The site examined here poses a mixed chemical problem. On one bacterial DUF1573 domain-containing protein, prolines, an isoleucine and a methionine form an apolar surface, but a lysine and two glutamates lie close by. A binder must therefore cover greasy patches without stranding charge, and place polar groups where they find partners. The binder was a nanobody, numbered sequentially along the chain shown.

Target sequence: MKKFIITAFIAVSGMIAQAQTTPEVENKKQADIAFDKETHDFGAIPQNIPATYTFTFKNSGKEPLIVTNAVASCGCTTPEWTKEPIMPGKKGFIKATYNAASLGVFNKAVTVMSNGKKGTLTLYIKGDVKAPGEIQPGSKTVN

Starting nanobody: QVQLQESGGGLVQAGGSLRLSCAASGNIISTYANGWYRQAPGKEREFVAAILPNGGTSYADSVKGRFTISRDNAKNTVYLQMNSLKPEDTAVYYCASGNFRYWGQGTQVTVSS

Structure prediction before any mutation:
Amino acid sequence: MKKFIITAFIAVSGMIAQAQTTPEVENKKQADIAFDKETHDFGAIPQNIPATYTFTFKNSGKEPLIVTNAVASCGCTTPEWTKEPIMPGKKGFIKATYNAASLGVFNKAVTVMSNGKKGTLTLYIKGDVKAPGEIQPGSKTVN
Amino acid sequence: QVQLQESGGGLVQAGGSLRLSCAASGNIISTYANGWYRQAPGKEREFVAAILPNGGTSYADSVKGRFTISRDNAKNTVYLQMNSLKPEDTAVYYCASGNFRYWGQGTQVTVSS
Repeated sequence: MKKFIITAFIAVSGMIAQAQTTPEVENKKQADIAFDKETHDFGAIPQNIPATYTFTFKNSGKEPLIVTNAVASCGCTTPEWTKEPIMPGKKGFIKATYNAASLGVFNKAVTVMSNGKKGTLTLYIKGDVKAPGEIQPGSKTVN
Repeated sequence: QVQLQESGGGLVQAGGSLRLSCAASGNIISTYANGWYRQAPGKEREFVAAILPNGGTSYADSVKGRFTISRDNAKNTVYLQMNSLKPEDTAVYYCASGNFRYWGQGTQVTVSS
């Protein structure tokens, strides 16, 4: 009885391991969205030249991830995002473009909605819009 | 070995409609993400639409509101309903299944102006 049980378990374990190469669904897992960073500071930027930053994320979950929407806190900010499903371990993006029409310091939110574990996340872009001629050459976040 | 067969392509006038079908030889439509990609002559293949195991959908911006992805799990088939077709939609349409691991041979869609 002991020897039979041990032999049967080994054989079943071997077959179960081979069956794991088939298309089985891991229904108990969820997609999960993980950003490298959630705030970007453009610093000083010139007026009326749109500034764009791309937030990169990884699907750290076990299920395909979809970004269902990204919504800016104002019409001054335009989000774009990866539309195709992001498979486990693969990367996607949320791109945010600020129109830089109003002078001065800004801090704008982009709310990201997904089928991931958290559901929603908030990203921030900030900076300081300067009048033309006030911007010194430097890291560029302009067109 | 999973095989995918697209059908329903053809020639249609602008403003018209087509329905693409993708029949899978294995039971994968309900268990994995499935979708459609397209490739126009001289262009890179681009995403069109996807449906997840839980029924969630996603669309490329260029087709959202005009195209609808759906499935019949009992028939192991995924569909793409294409309405308000434009000449820019002319391409070979590929079914992708098994979390986009498996691909069909493609079906030609031609939209005349």

All structures and binding effects described below were computed by a structure prediction model, not measured.

In the starting model, the binder's Leu52 (CDR2) lay against target residues Ile66 and Pro85, and Phe100 (CDR3) against Pro85 and Met87. Asn99 (CDR3) touched Pro64 and Met87, while Ala33 (CDR1) touched Pro64 and Ala50 (CDR2) touched Pro85. Ser58 (CDR2) contacted Ile66 and hydrogen-bonded to the backbone of Lys83. Three framework residues completed the interface: Asp61 formed a salt bridge with Lys83, Tyr37 hydrogen-bonded to Glu84, and Phe47 covered Lys83, Glu84 and Pro85. This design was the first incumbent.

## p.Ser58Asp

The mutation p.Ser58Asp was predicted to render the binder far less sticky toward the target. In the incumbent, Ser58 of CDR2 touched target Ile66 and hydrogen-bonded to the backbone of Lys83. The model gave no reliable placement for Asp58, so its contacts cannot be described. A likely reason is that a full negative charge was a poor substitute for a small neutral side chain beside Ile66. The incumbent was retained.

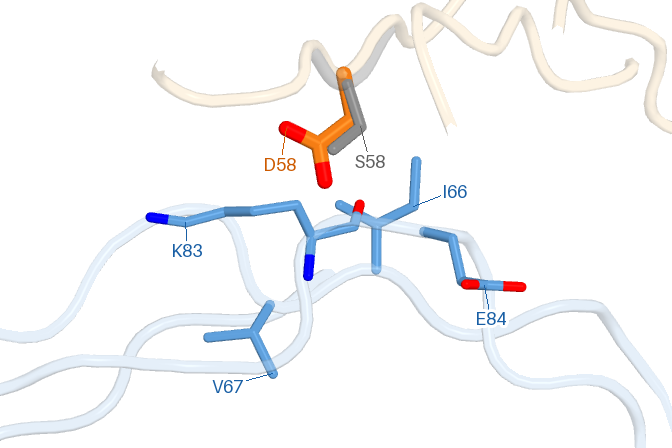
Close-up of p.Ser58Asp, with the old side chain in gray, the new one in orange and target residues Ile66, Val67, Lys83 and Glu84 in blue. Only one of the repeated predictions is pictured each time, with dashes for its possible hydrogen bonds; the discussion ignores those that don't recur across predictions.

## p.Leu52Gly with p.Tyr59Trp

The double variant p.Leu52Gly/p.Tyr59Trp was scored next; the predicted verdict was strongly detrimental. Both positions lie in CDR2. Leu52 had covered Ile66 and Pro85 of the target, whereas Tyr59 had only grazed Lys83. Neither new residue was placed with confidence. Glycine has no side chain with which to replace leucine's apolar contact, which may have contributed, but the pair was not separated. The incumbent was unchanged.

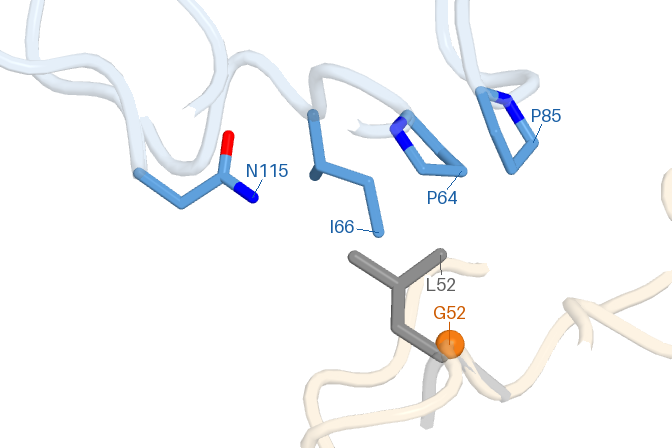
Close-up of p.Leu52Gly, with target residues Pro64, Ile66, Pro85 and Asn115.

## p.Leu52Trp

Under p.Leu52Trp, predicted affinity for the target went down sharply. This single mutation kept an apolar side chain in CDR2 but made it much larger. Leu52 had rested on target Ile66 and Pro85; where Trp52 would sit remained unresolved. The extra bulk may have been hard to accommodate at a contact already filled by leucine. The incumbent again stood.

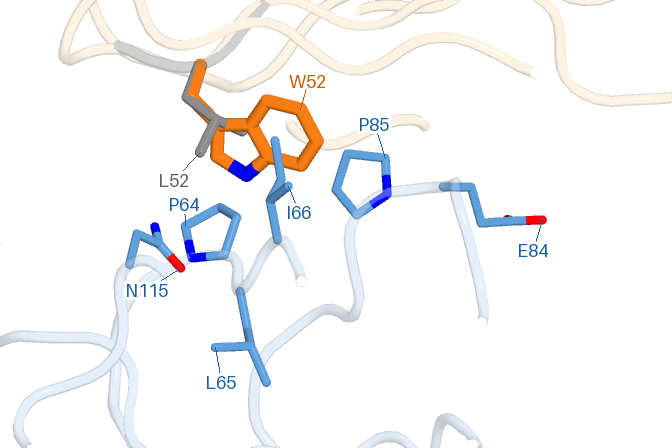
Close-up of p.Leu52Trp, with target residues Pro64, Leu65, Ile66, Glu84, Pro85 and Asn115.

## p.Phe100Tyr

The outcome of p.Phe100Tyr was a predicted destabilization of the complex with the target, plain but not among the largest losses. Phe100, in CDR3, had lain against target Pro85 and Met87. Tyrosine keeps the aromatic ring and adds a hydroxyl, and that polar group may have been unwelcome against two apolar residues. No dependable pose was available to test this idea, and the variant was not carried forward.

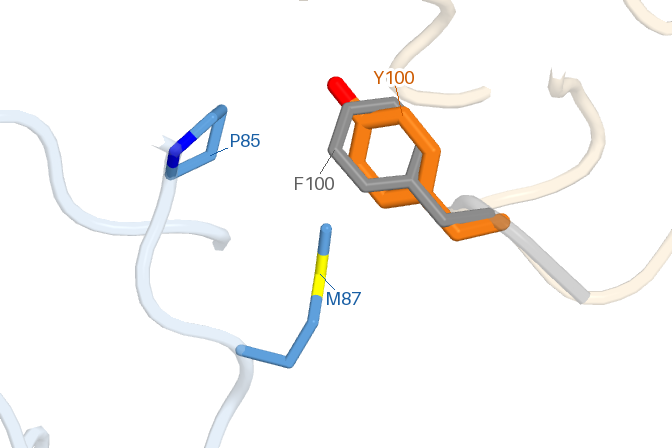
Close-up of p.Phe100Tyr, with target residues Pro85 and Met87.

## p.Leu52Arg with p.Asn99Phe

Together, p.Leu52Arg and p.Asn99Phe greatly weakened predicted binding to the target. The first mutation replaced the CDR2 leucine that touched Ile66 and Pro85; the second replaced a CDR3 asparagine that touched Pro64 and Met87. The model was unsure of both new side chains. Placing a charge where leucine had made apolar contact is a plausible cause, but this variant could not apportion the loss between the two changes. The incumbent remained.

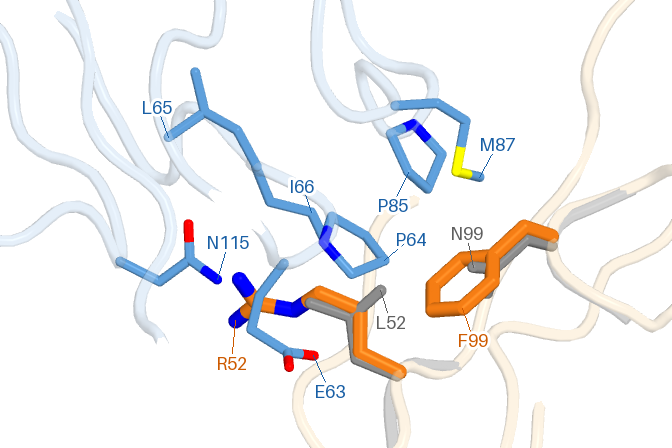
Close-up of p.Leu52Arg and p.Asn99Phe, with target residues Glu63, Pro64, Leu65, Ile66, Pro85, Met87 and Asn115.

## p.Leu52Ala

Introduced into the binder, p.Leu52Ala gave a predicted affinity that was severely compromised. Alanine is apolar, like leucine, but considerably smaller. It probably could not cover target Ile66 and Pro85 as Leu52 had done from CDR2, although the uncertain pose left its actual contacts unknown. The incumbent kept its leucine.

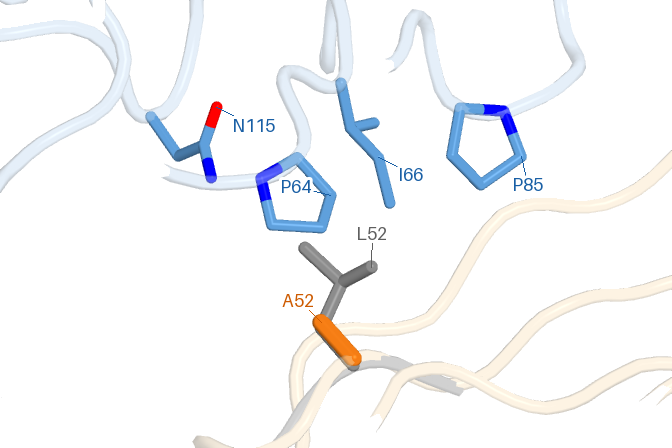
Close-up of p.Leu52Ala, with target residues Pro64, Ile66, Pro85 and Asn115.

## p.Leu52Arg

On its own, p.Leu52Arg was predicted to render the binder far less sticky toward the target. The CDR2 mutation thus carried a large predicted penalty even with Asn99 intact. Leu52 had contacted Ile66 and Pro85, neither of which offers a charge to pair with arginine, and this mismatch may explain the loss. No trustworthy position for Arg52 emerged, and the incumbent was kept.

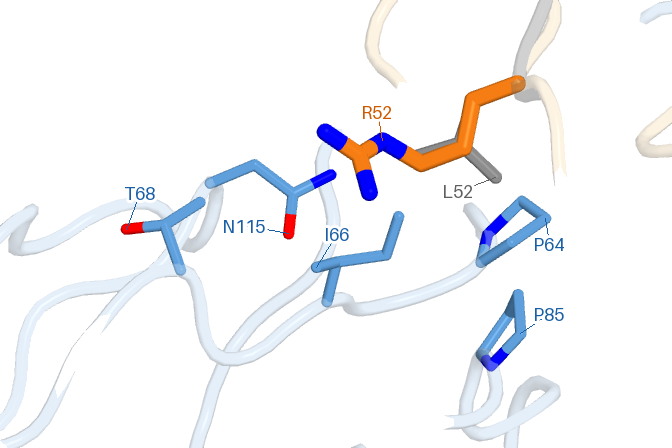
Close-up of p.Leu52Arg, with target residues Pro64, Ile66, Thr68, Pro85 and Asn115.

## p.Tyr32Leu with p.Phe100Leu

The p.Tyr32Leu/p.Phe100Leu variant was scored as a pair; the predicted verdict was strongly detrimental. Tyr32, in CDR1, had no steady contact with the target, whereas Phe100, in CDR3, lay against Pro85 and Met87. Losing the aromatic ring at position 100 may have reduced that apolar contact, but the two effects were not isolated and the new pose was unreliable. Neither mutation was carried forward.

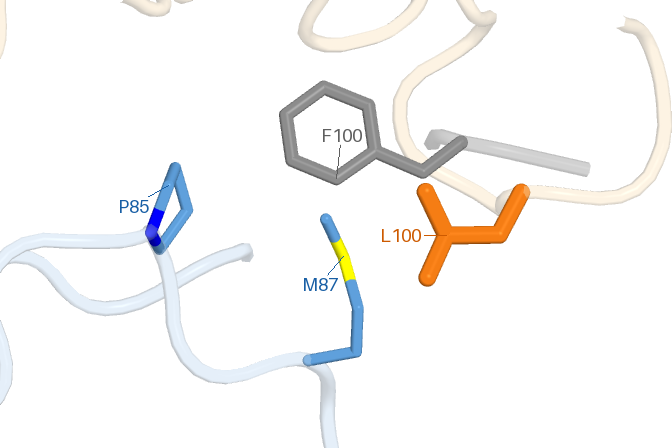
Close-up of p.Phe100Leu, with target residues Pro85 and Met87.

## p.Gly56Ser with p.Thr57Tyr

Under p.Gly56Ser and p.Thr57Tyr, predicted affinity for the target went up. Both CDR2 residues had merely brushed Ile66. Afterwards, Ser56 made light contact with Ile66 and Asn115 of the target, and Tyr57 still made only light contact with Ile66. Such small changes do not clearly account for the gain, nor do they show which mutation mattered. The double variant became the new incumbent.

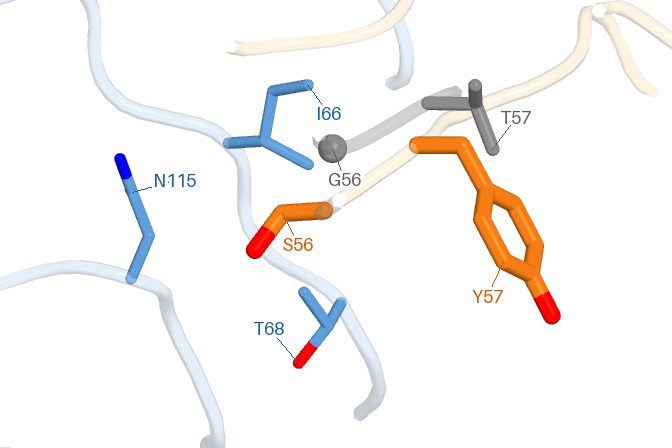
Close-up of p.Gly56Ser and p.Thr57Tyr, with target residues Ile66, Thr68 and Asn115.

## p.Asn99Tyr

The outcome of p.Asn99Tyr was a large predicted destabilization of the complex with the target. In this incumbent, Asn99 of CDR3 lay against target Pro64. Tyrosine is much bulkier, and the space beside that proline may not have suited it. The model could not place Tyr99 confidently, so this remains an inference. The incumbent retained asparagine.

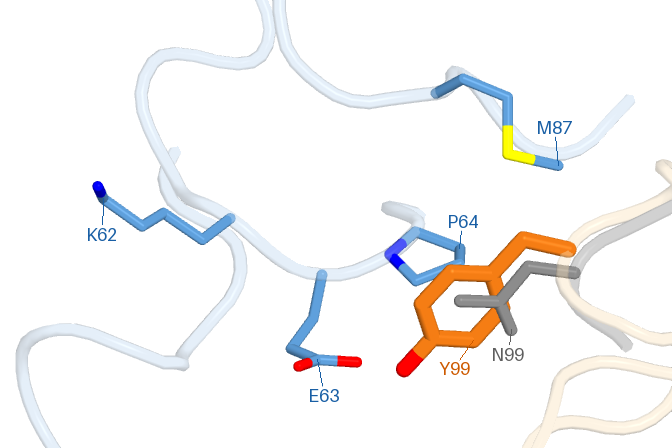
Close-up of p.Asn99Tyr, with target residues Lys62, Glu63, Pro64 and Met87.

## p.Ala33Leu

The mutation p.Ala33Leu strengthened predicted binding to the target. Ala33, in CDR1, had touched only Pro64; Leu33 reached both Pro64 and Ile66, probably because its larger apolar side chain offered more surface. The binder also shifted. Ser56 now contacted Thr68, Asn99 hydrogen-bonded to Glu63, and Phe100 reached Pro64. In exchange, Tyr37 lost its hydrogen bond to Glu84, Ala50 its contact with Pro85, and Leu52 its contact with Ile66. This variant became the incumbent.

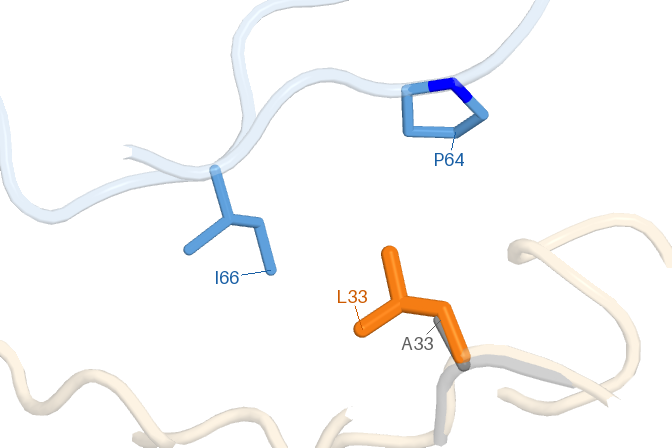
Close-up of p.Ala33Leu, with target residues Pro64 and Ile66.

## p.Ser56Asp

Introduced into the binder, p.Ser56Asp gave a predicted affinity that was essentially conserved. Ser56 of CDR2 had rested on target Thr68, and Asp56 did the same. The added negative charge gained no recorded partner, which is consistent with the absence of any clear benefit. The incumbent kept serine.

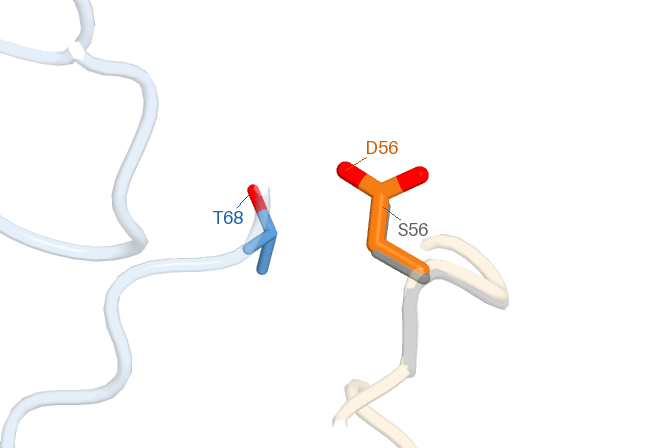
Close-up of p.Ser56Asp, with target residue Thr68.

## p.Ala50Phe with p.Phe100Pro

Combined, p.Ala50Phe and p.Phe100Pro were predicted to render the binder far less sticky toward the target. Ala50, in CDR2, had made only slight contact with Ile66, while Phe100, in CDR3, had covered Pro64 and Pro85. The first mutation added bulk and the second removed an aromatic side chain; either could have been harmful. With neither new residue securely placed, the cause stayed open and the incumbent stood.

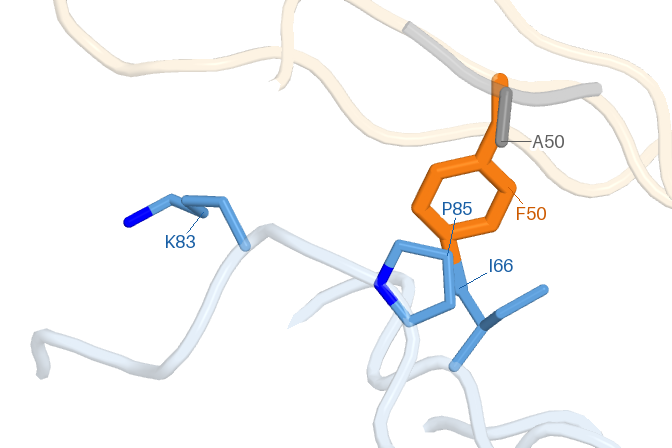
Close-up of p.Ala50Phe, with target residues Ile66, Lys83 and Pro85.

## p.Ser58Gly

The p.Ser58Gly variant was scored alone; the predicted verdict was strongly detrimental. Ser58 of CDR2 had used its side chain to hydrogen-bond to the backbone of target Lys83. Glycine has no side chain to make that bond, which offers a simple explanation for the loss, though the new pose was too uncertain to confirm it. Serine was retained in the incumbent.

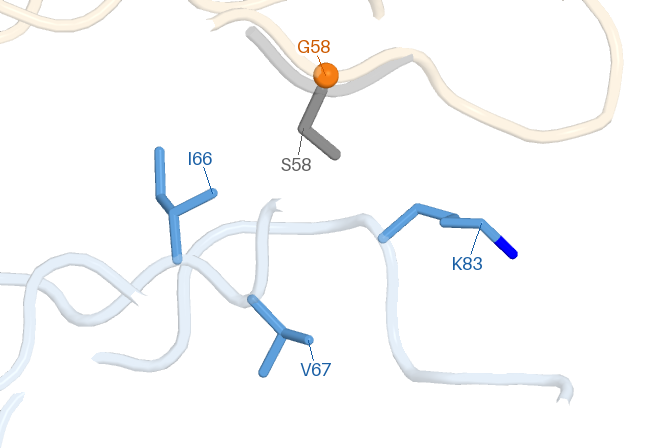
Close-up of p.Ser58Gly, with target residues Ile66, Val67 and Lys83.

## p.Phe100Arg

Under p.Phe100Arg, predicted affinity for the target went up. Phe100 of CDR3 had touched Pro64 and Pro85. Arg100 instead formed a salt bridge with Glu84 and lay against Met87, so the gain plausibly came from pairing opposite charges. The pose shifted as well: Tyr37 regained its hydrogen bond to Glu84, and Leu33 reached Pro85 but left Ile66. Ser56 lost its contact with Thr68, and Asn99 its hydrogen bond to Glu63. The variant replaced the incumbent.

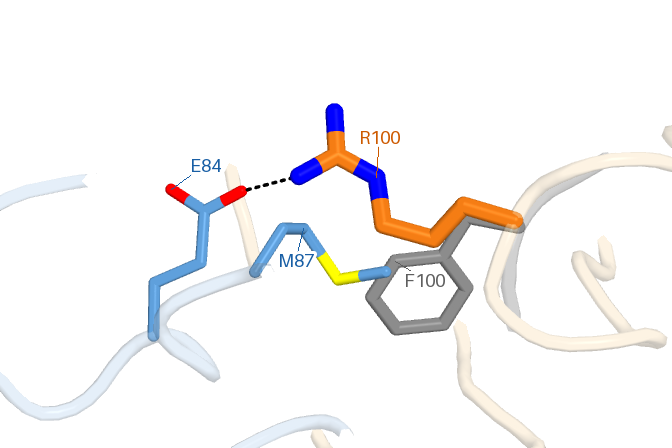
Close-up of p.Phe100Arg, with target residues Glu84 and Met87.

## p.Asn99Tyr, in the Arg100 background

The outcome of p.Asn99Tyr in this background was a large predicted destabilization of the complex with the target. Asn99 of CDR3 had lain against Pro64. Tyr99 instead hydrogen-bonded to Glu84 and covered Glu84 and Met87, yet the pose shifted, with Leu52 losing Asn115 and Arg100 losing Met87. The bulkier residue may have displaced useful neighbors, at a cost its own new contacts did not repay. The incumbent was kept.

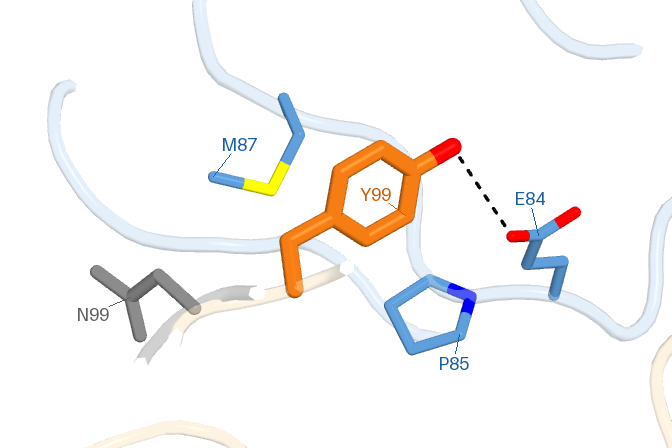
Close-up of p.Asn99Tyr in the Arg100 background, with target residues Glu84, Pro85 and Met87.

## p.Tyr57Phe

The mutation p.Tyr57Phe left predicted binding to the target essentially unchanged. Tyr57 of CDR2 had made only light contact with target Ile66 and Thr68, and Phe57 preserved both touches. The tyrosine hydroxyl therefore appeared to contribute little here. The incumbent was not replaced.

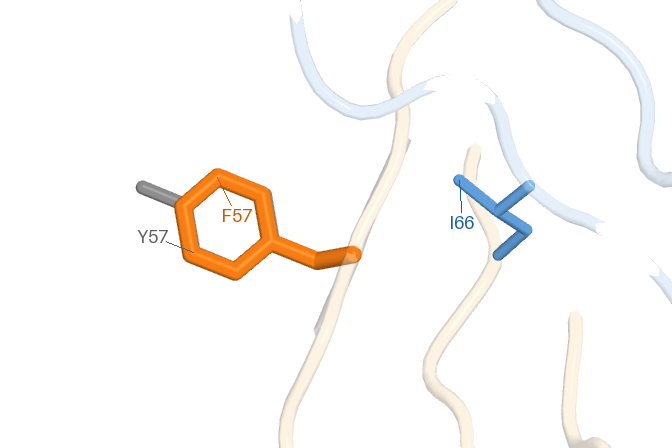
Close-up of p.Tyr57Phe, with target residue Ile66.

## The best design

The final incumbent, the p.Phe100Arg variant, was the best design overall. It also carried p.Ala33Leu, p.Gly56Ser and p.Thr57Tyr, and was predicted to bind far better than the starting nanobody, with a confidently modelled interface.

Final nanobody: QVQLQESGGGLVQAGGSLRLSCAASGNIISTYLNGWYRQAPGKEREFVAAILPNGSYSYADSVKGRFTISRDNAKNTVYLQMNSLKPEDTAVYYCASGNRRYWGQGTQVTVSS

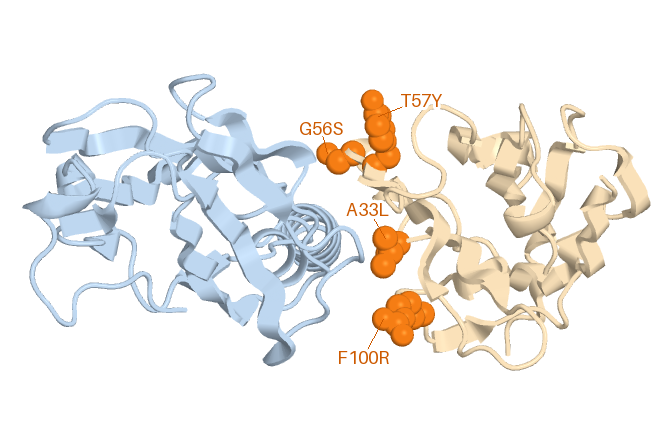
The whole final complex, with the target in pale blue, the binder in pale orange and the side chains that differ from the start as orange spheres.

## What the site asks of a binder

The predictions favor a medium-sized apolar side chain at position 52, which met Ile66 and Asn115 in the final model. Alanine, tryptophan and arginine each lost heavily there, and glycine did so alongside a second mutation. Position 33 favored leucine over alanine, placing more apolar surface near the target's prolines.

Position 58 favored serine, small and able to hydrogen-bond to the backbone of Lys83; neither aspartate nor glycine served. Position 99 favored asparagine beside Pro64. Tyrosine failed there in two backgrounds, and phenylalanine fared no better when paired with p.Leu52Arg, so large aromatics are best avoided.

At position 100, arginine was favored for its salt bridge with Glu84. Tyrosine lost when tested in the starting design, while leucine and proline were tried only within losing pairs. Positions 56 and 57 were more tolerant: serine and tyrosine arrived together with a gain, but aspartate at 56 and phenylalanine at 57 then changed little.

Tyr37, Phe47 and Asp61 were never varied. Their contacts with Lys83, Glu84 and Pro85 in the final model suggest keeping an aromatic at 37 and 47 and a negative charge at 61, though no variant tested this. Overall, the predictions favor fitted apolar contacts on the prolines and Ile66, with charges placed only where Lys83 or Glu84 can answer them.